# Refining a nanobody against serine acetyltransferase

The starting design was a 116-residue nanobody modelled against serine acetyltransferase. Every structure and binding outcome described here was predicted by computation, and none was measured in an assay.

Target sequence: MDIPTSTRIDGNPIVHHPVGLVISDNAHIENNVQLRQNTTIGVRRSGGPAPRLREGADIGANVVILGGVTVGERATIGAGSVVLIDIPPGAIAVGNPARIVRKDQ

Starting nanobody: QVQLVESGGGLVQPGGRLRLSCAASGFTSRILLMQWYRQSPGTERELVAAIDDDGDYIDYGDSVKGRFTISRDNAKTTVYLEMNSLKPEDTATYYCSAITLYGQYWGRGTQVTVSS

Residues are numbered sequentially along each chain, without an antibody numbering scheme. The nanobody's CDR3 lay against target loops, with Thr100 and Leu101 making backbone hydrogen bonds to the target's Ala79 and Ala61. Its CDR1 leucines, Leu32 and Leu33, rested on a largely hydrophobic patch formed by the target's Thr76, Ile92, Val94 and Val101. From CDR2, Asp53 and Asp54 formed salt bridges with target Arg102, and Asp59 formed one with target Arg99.

Each step applied one or more swaps to the parent, meaning the best design so far, and was judged against it.

## 1. G103D

G103D in CDR3 increased predicted affinity. The binder's glycine had only grazed target Ala79, and the aspartate brushed both Ala79 and Asn62. Such light contacts do not explain the gain, although replacing a flexible glycine may have steadied the loop. This design became the parent.

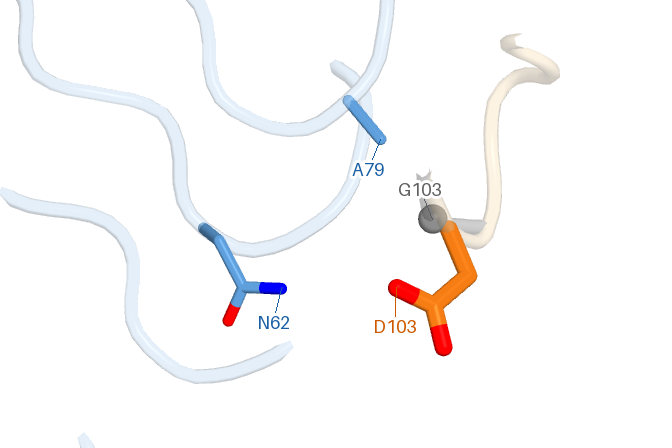
G103D beside target Asn62 and Ala79, with the old side chain in gray, the new one in orange and target residues in blue. These views use one predicted model apiece and draw its polar contacts as dashes; only those that persist from model to model count as bonds in the text.

## 2. I99L

With I99L in CDR3, the design scored below the parent. Isoleucine had packed against target Gly78 and Val94, whereas leucine met Ala79 and Val94. Elsewhere, binder Tyr102 gained a hydrogen bond to target Arg36, but binder Leu33 lost its contact with Val94. Moving the side chain's branch point probably disturbed the shared packing around that valine. Ile99 stayed.

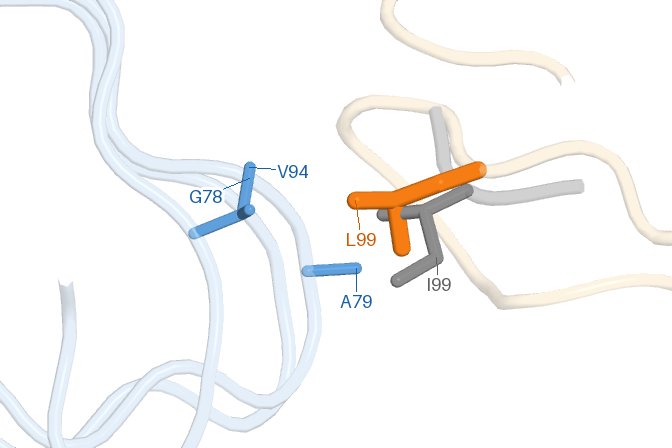
I99L with target Gly78, Ala79 and Val94.

## 3. L101P

Predicted affinity decreased with L101P in CDR3. The binder's leucine had lain across target Arg36, Asp58, Gly60 and Thr76. Proline preserved the backbone hydrogen bond to target Ala61 but made none of those side-chain contacts. Its ring, which folds back onto the backbone and restricts it, may have been the wrong shape for this site. The swap was dropped.

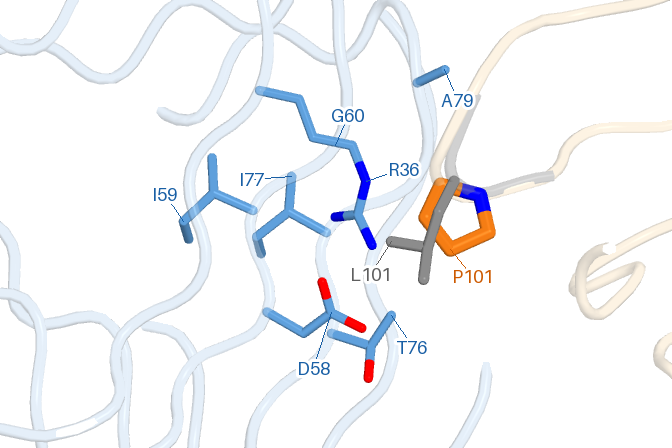
L101P amid target residues including Arg36, Asp58, Gly60 and Thr76.

## 4. L101H

L101H scored far below the parent. Histidine kept all of leucine's packing partners and the backbone bond to target Ala61, and it added a hydrogen bond to target Asp58. The contacts alone therefore do not explain the loss. A rigid, polar ring may have fitted awkwardly, or cost more to pull out of water than the new bond repaid. The parent kept its leucine.

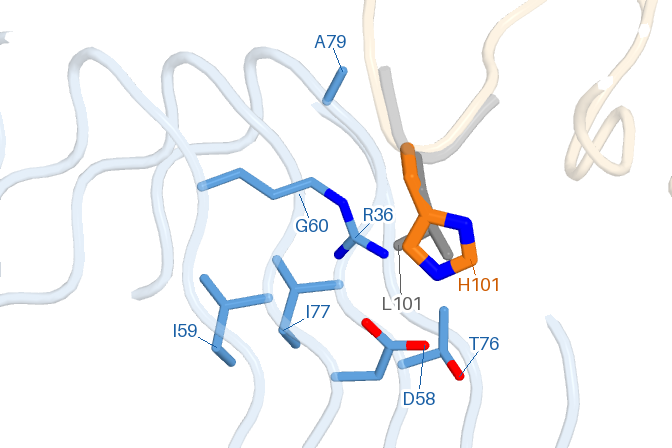
L101H with the target's Arg36, Asp58, Gly60, Thr76 and nearby residues.

## 5. Y57I

Y57I in CDR2 lowered predicted affinity. The binder's tyrosine had rested on target Val101, while isoleucine found no lasting contact with the target. The neighboring binder residue, Ile58, moved into contact with that valine, but apparently could not substitute for the broad aromatic ring. Tyr57 was retained.

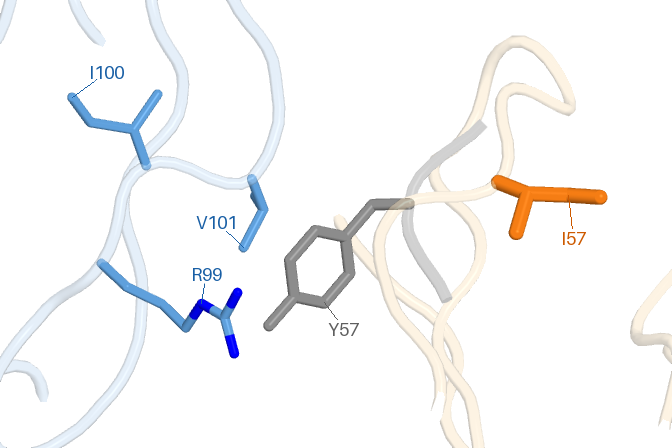
Y57I near target Arg99, Ile100 and Val101.

## 6. L101Y

The L101Y design scored far below the parent. Leucine had offered packing and a backbone bond to target Ala61, but the tyrosine variant could not be placed on the target with confidence, so its contacts are unknown. Together with the histidine result, this suggested that the site accommodates aromatic rings poorly. The swap was discarded.

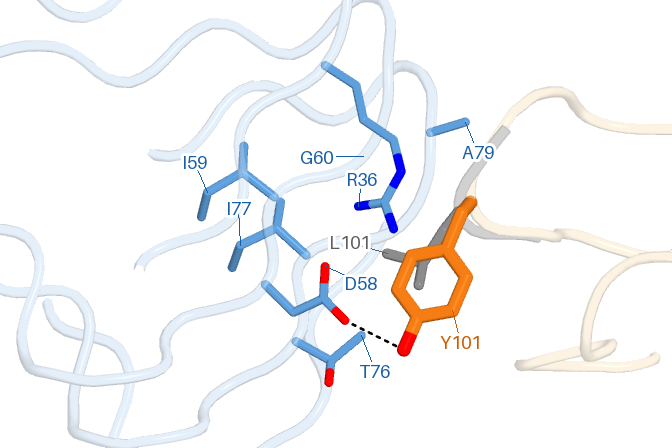
L101Y in the region of target Arg36, Asp58, Gly60 and Thr76.

## 7. T100Y

T100Y in CDR3 caused a large decrease in predicted affinity. Like threonine, tyrosine bonded to target Ala79 through the backbone, and its ring added no contact. Next door, binder Leu101 lost its packing against target Thr76. A residue can matter without its side chain touching the target, and the small, branched threonine may have helped hold the loop in shape. It remained in place.

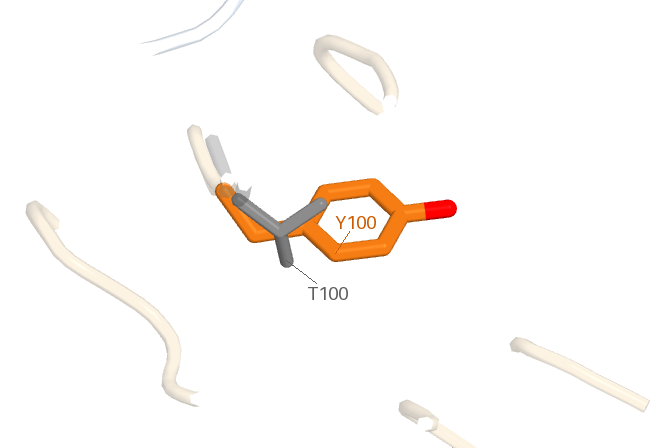
T100Y, with no target residue close enough to be drawn.

## 8. I99L/L101V

The CDR3 pair I99L/L101V scored about level with the parent. Binder Leu99 again traded target Gly78 for Ala79, and binder Leu33 again lost target Val94. Valine at binder position 101 kept target Arg36, Gly60 and the backbone bond to Ala61, but gave up Asp58 and Thr76. Binder Tyr57 gained a hydrogen bond to target Arg99.

Since I99L alone had been unfavorable, the valine may have offset its cost. The parent was unchanged.

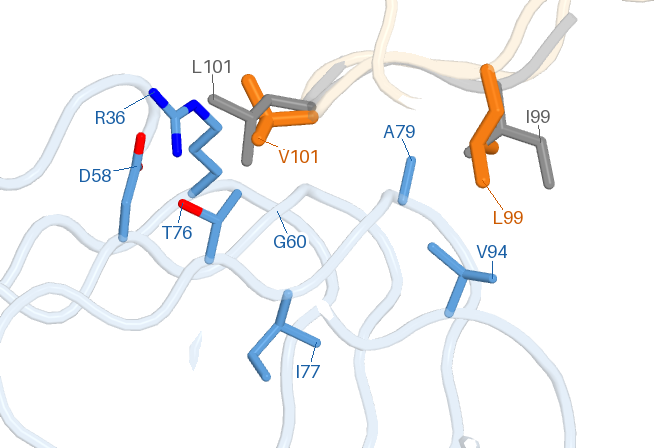
I99L/L101V with target residues including Arg36, Gly60, Ala79 and Val94.

## 9. L33Q

Predicted affinity fell with L33Q in CDR1. Both leucine and glutamine packed against target Val94, so the difference probably lay in the chemistry of the contact. Glutamine's amide needs hydrogen-bond partners, which a valine side chain cannot supply. Leu33 was kept.

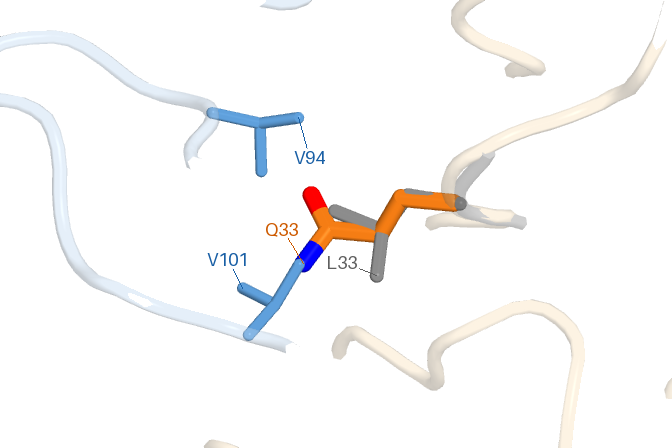
L33Q beside target Val94 and Val101.

## 10. Y57D

Y57D scored below the parent. Aspartate still touched target Val101, as tyrosine had, but formed no salt bridge with the nearby target arginines. As with isoleucine, losing the ring's broad surface was a plausible cause, and a charged group is also a poor partner for valine. The swap was not carried forward.

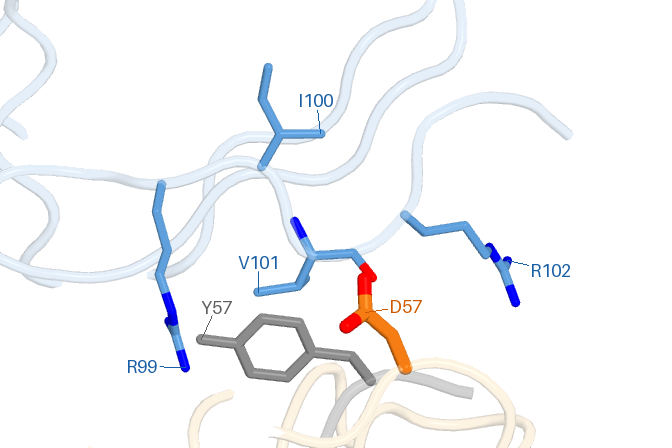
Y57D with target Arg99, Ile100, Val101 and Arg102.

## 11. L101V

On its own, L101V increased predicted affinity. The binder's valine retained packing on target Arg36 and the backbone bond to Ala61, while shedding leucine's contacts with Asp58, Gly60 and Thr76. Binder Tyr57 again gained a hydrogen bond to target Arg99.

Reduced packing was thus not harmful in itself. Valine favors an extended backbone and has no ring to accommodate, so it may have seated the loop better than leucine, proline or the aromatics. This design, carrying G103D/L101V, became the parent.

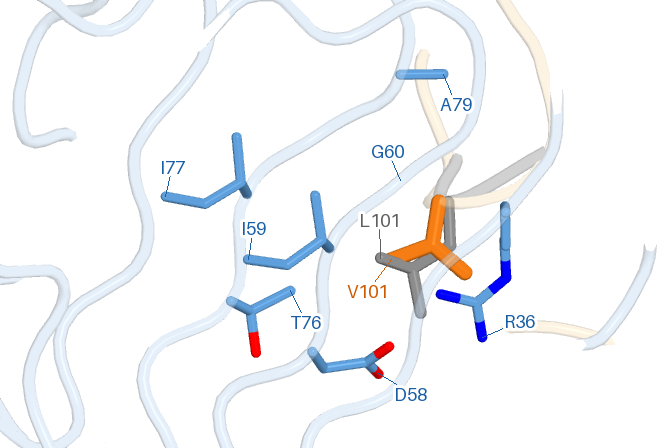
L101V among target residues including Arg36, Asp58, Gly60 and Thr76.

## 12. L32I/Y102F

Combining L32I in CDR1 with Y102F in CDR3 sharply decreased predicted affinity. In the parent, binder Leu32 had packed against target Thr76, Ile92 and Val94, whereas isoleucine only skimmed these and Gly78. Phenylalanine lay against target Arg36 just as tyrosine had, and the hydrogen bond from binder Tyr57 to target Arg99 disappeared.

Looser packing at position 32 was a plausible cause, but the missing tyrosine hydroxyl could also have contributed. Neither swap was tested alone, and neither was kept.

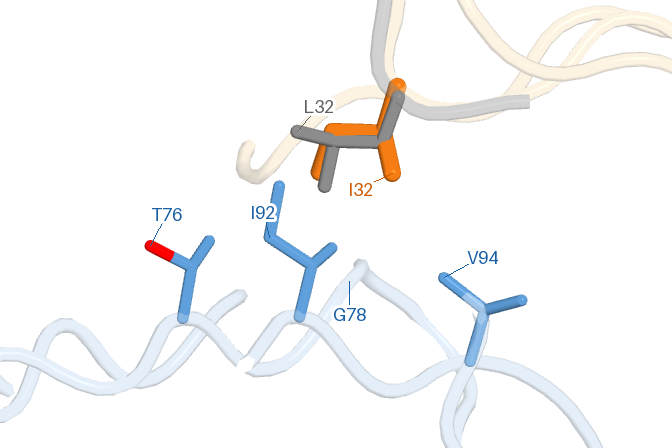
L32I with target Thr76, Gly78, Ile92 and Val94.

## 13. L32Y

L32Y left the design far below the parent in predicted affinity. Tyrosine maintained contact with target Thr76 and Ile92 but lost Val94. Neither this larger ring nor the equally sized isoleucine had reproduced leucine's packing, suggesting that the patch is selective for shape as well as hydrophobicity. Leu32 stayed.

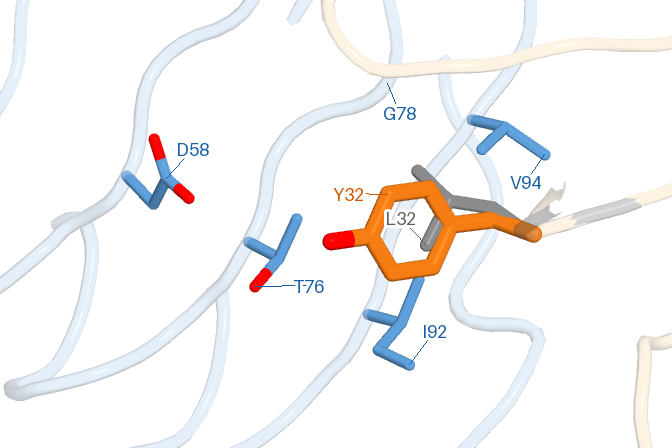
L32Y near target Asp58, Thr76, Gly78, Ile92 and Val94.

## 14. R30L/Y57N

With R30L in CDR1 and Y57N in CDR2, predicted affinity decreased. Binder Arg30 had sat close to the like-charged target Arg102, and leucine removed that pairing without making a stable contact of its own. Asparagine at position 57 still touched target Val101 but lost tyrosine's hydrogen bond to target Arg99.

The result was consistent with the earlier losses on replacing Tyr57, though the two swaps' effects could not be separated. Both were set aside.

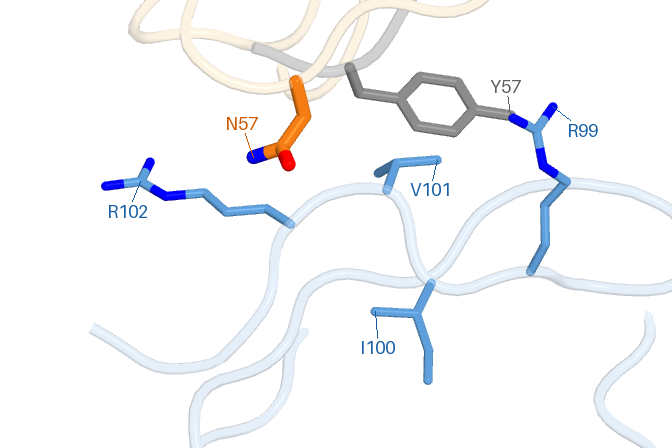
Y57N beside target Arg99, Ile100, Val101 and Arg102.

## 15. D54S/D59E

The CDR2 pair D54S/D59E scored above the parent. Serine at binder position 54 gave up aspartate's salt bridge and only brushed target Arg102. Glutamate at binder position 59 preserved the salt bridge to target Arg99.

The longer glutamate may have reached its partner more comfortably, and Asp54 may have been dispensable with binder Asp53 also serving Arg102. Neither swap could be credited individually. Both were carried into the new parent.

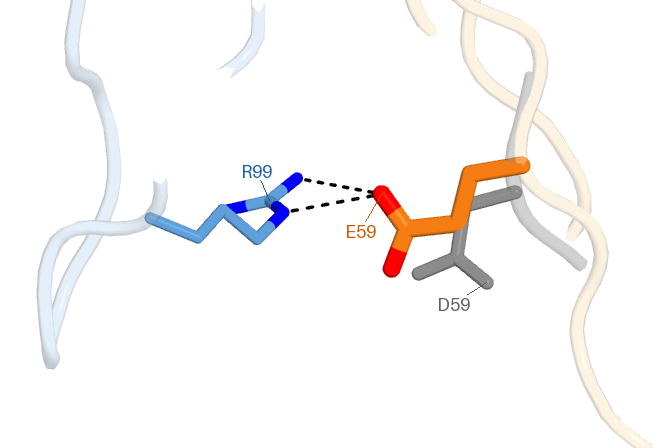
D59E with target Arg99.

## 16. S54E/T100K

S54E in CDR2, together with T100K in CDR3, produced a large drop in predicted affinity. Glutamate packed against target Arg102, which serine had only grazed, but formed no salt bridge. Lysine kept threonine's backbone bond to target Ala79 and added nothing further.

These contacts do not account for the drop. The earlier T100Y result made the loss of threonine a reasonable suspect, without clearing S54E. The parent stood.

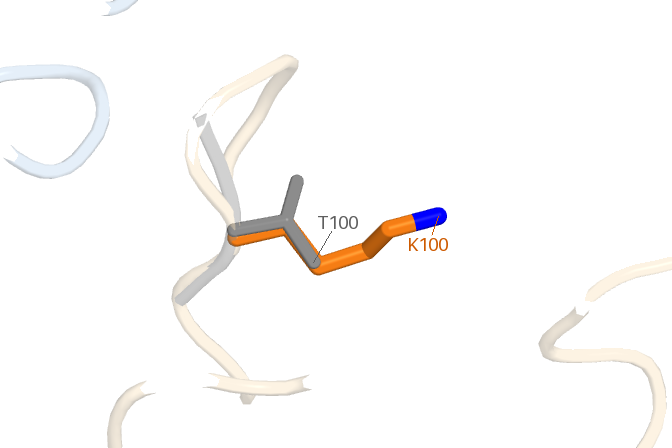
T100K, shown without target residues because none lies close enough.

## What the target favors

The best design came from step 15 and carried D54S/D59E/L101V/G103D. It scored far above the starting nanobody, and its interface was predicted with confidence.

Final nanobody: QVQLVESGGGLVQPGGRLRLSCAASGFTSRILLMQWYRQSPGTERELVAAIDDSGDYIEYGDSVKGRFTISRDNAKTTVYLEMNSLKPEDTATYYCSAITVYDQYWGRGTQVTVSS

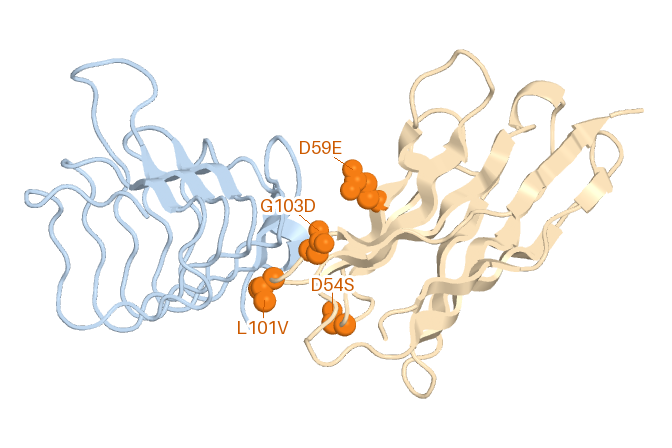
The final complex, with the target in pale blue, the binder in pale orange and side chains that differ from the start as orange spheres.

In CDR3, the predictions favor compact residues that support backbone hydrogen bonds to the target's Ala79 and Ala61. That means threonine at binder position 100 and valine at 101, which in the final model packed against target Arg36 and Gly60. Aspartate was preferred to glycine at binder position 103, for reasons that remained unclear.

Around target Ile92 and Val94, they favor closely fitting aliphatic side chains: leucine at binder positions 32 and 33, and isoleucine at 99. They also favor tyrosine at binder position 57, where it can both cover target Val101 and hydrogen-bond to target Arg99.

The target's arginines were served by binder Asp53, paired with Arg102, and binder Glu59, paired with Arg99, while a serine sufficed at binder position 54. Binder Tyr102 rested on target Arg36, and binder Arg30 bonded to target Gln105 despite lying near Arg102, although neither was varied alone.

The predictions argue against rings at binder position 101, long or bulky side chains at 100, a polar amide at 33, reshaping Leu32 or Ile99, and giving up Tyr57. On this surface they favor a good fit over additional bulk or extra polar bonds.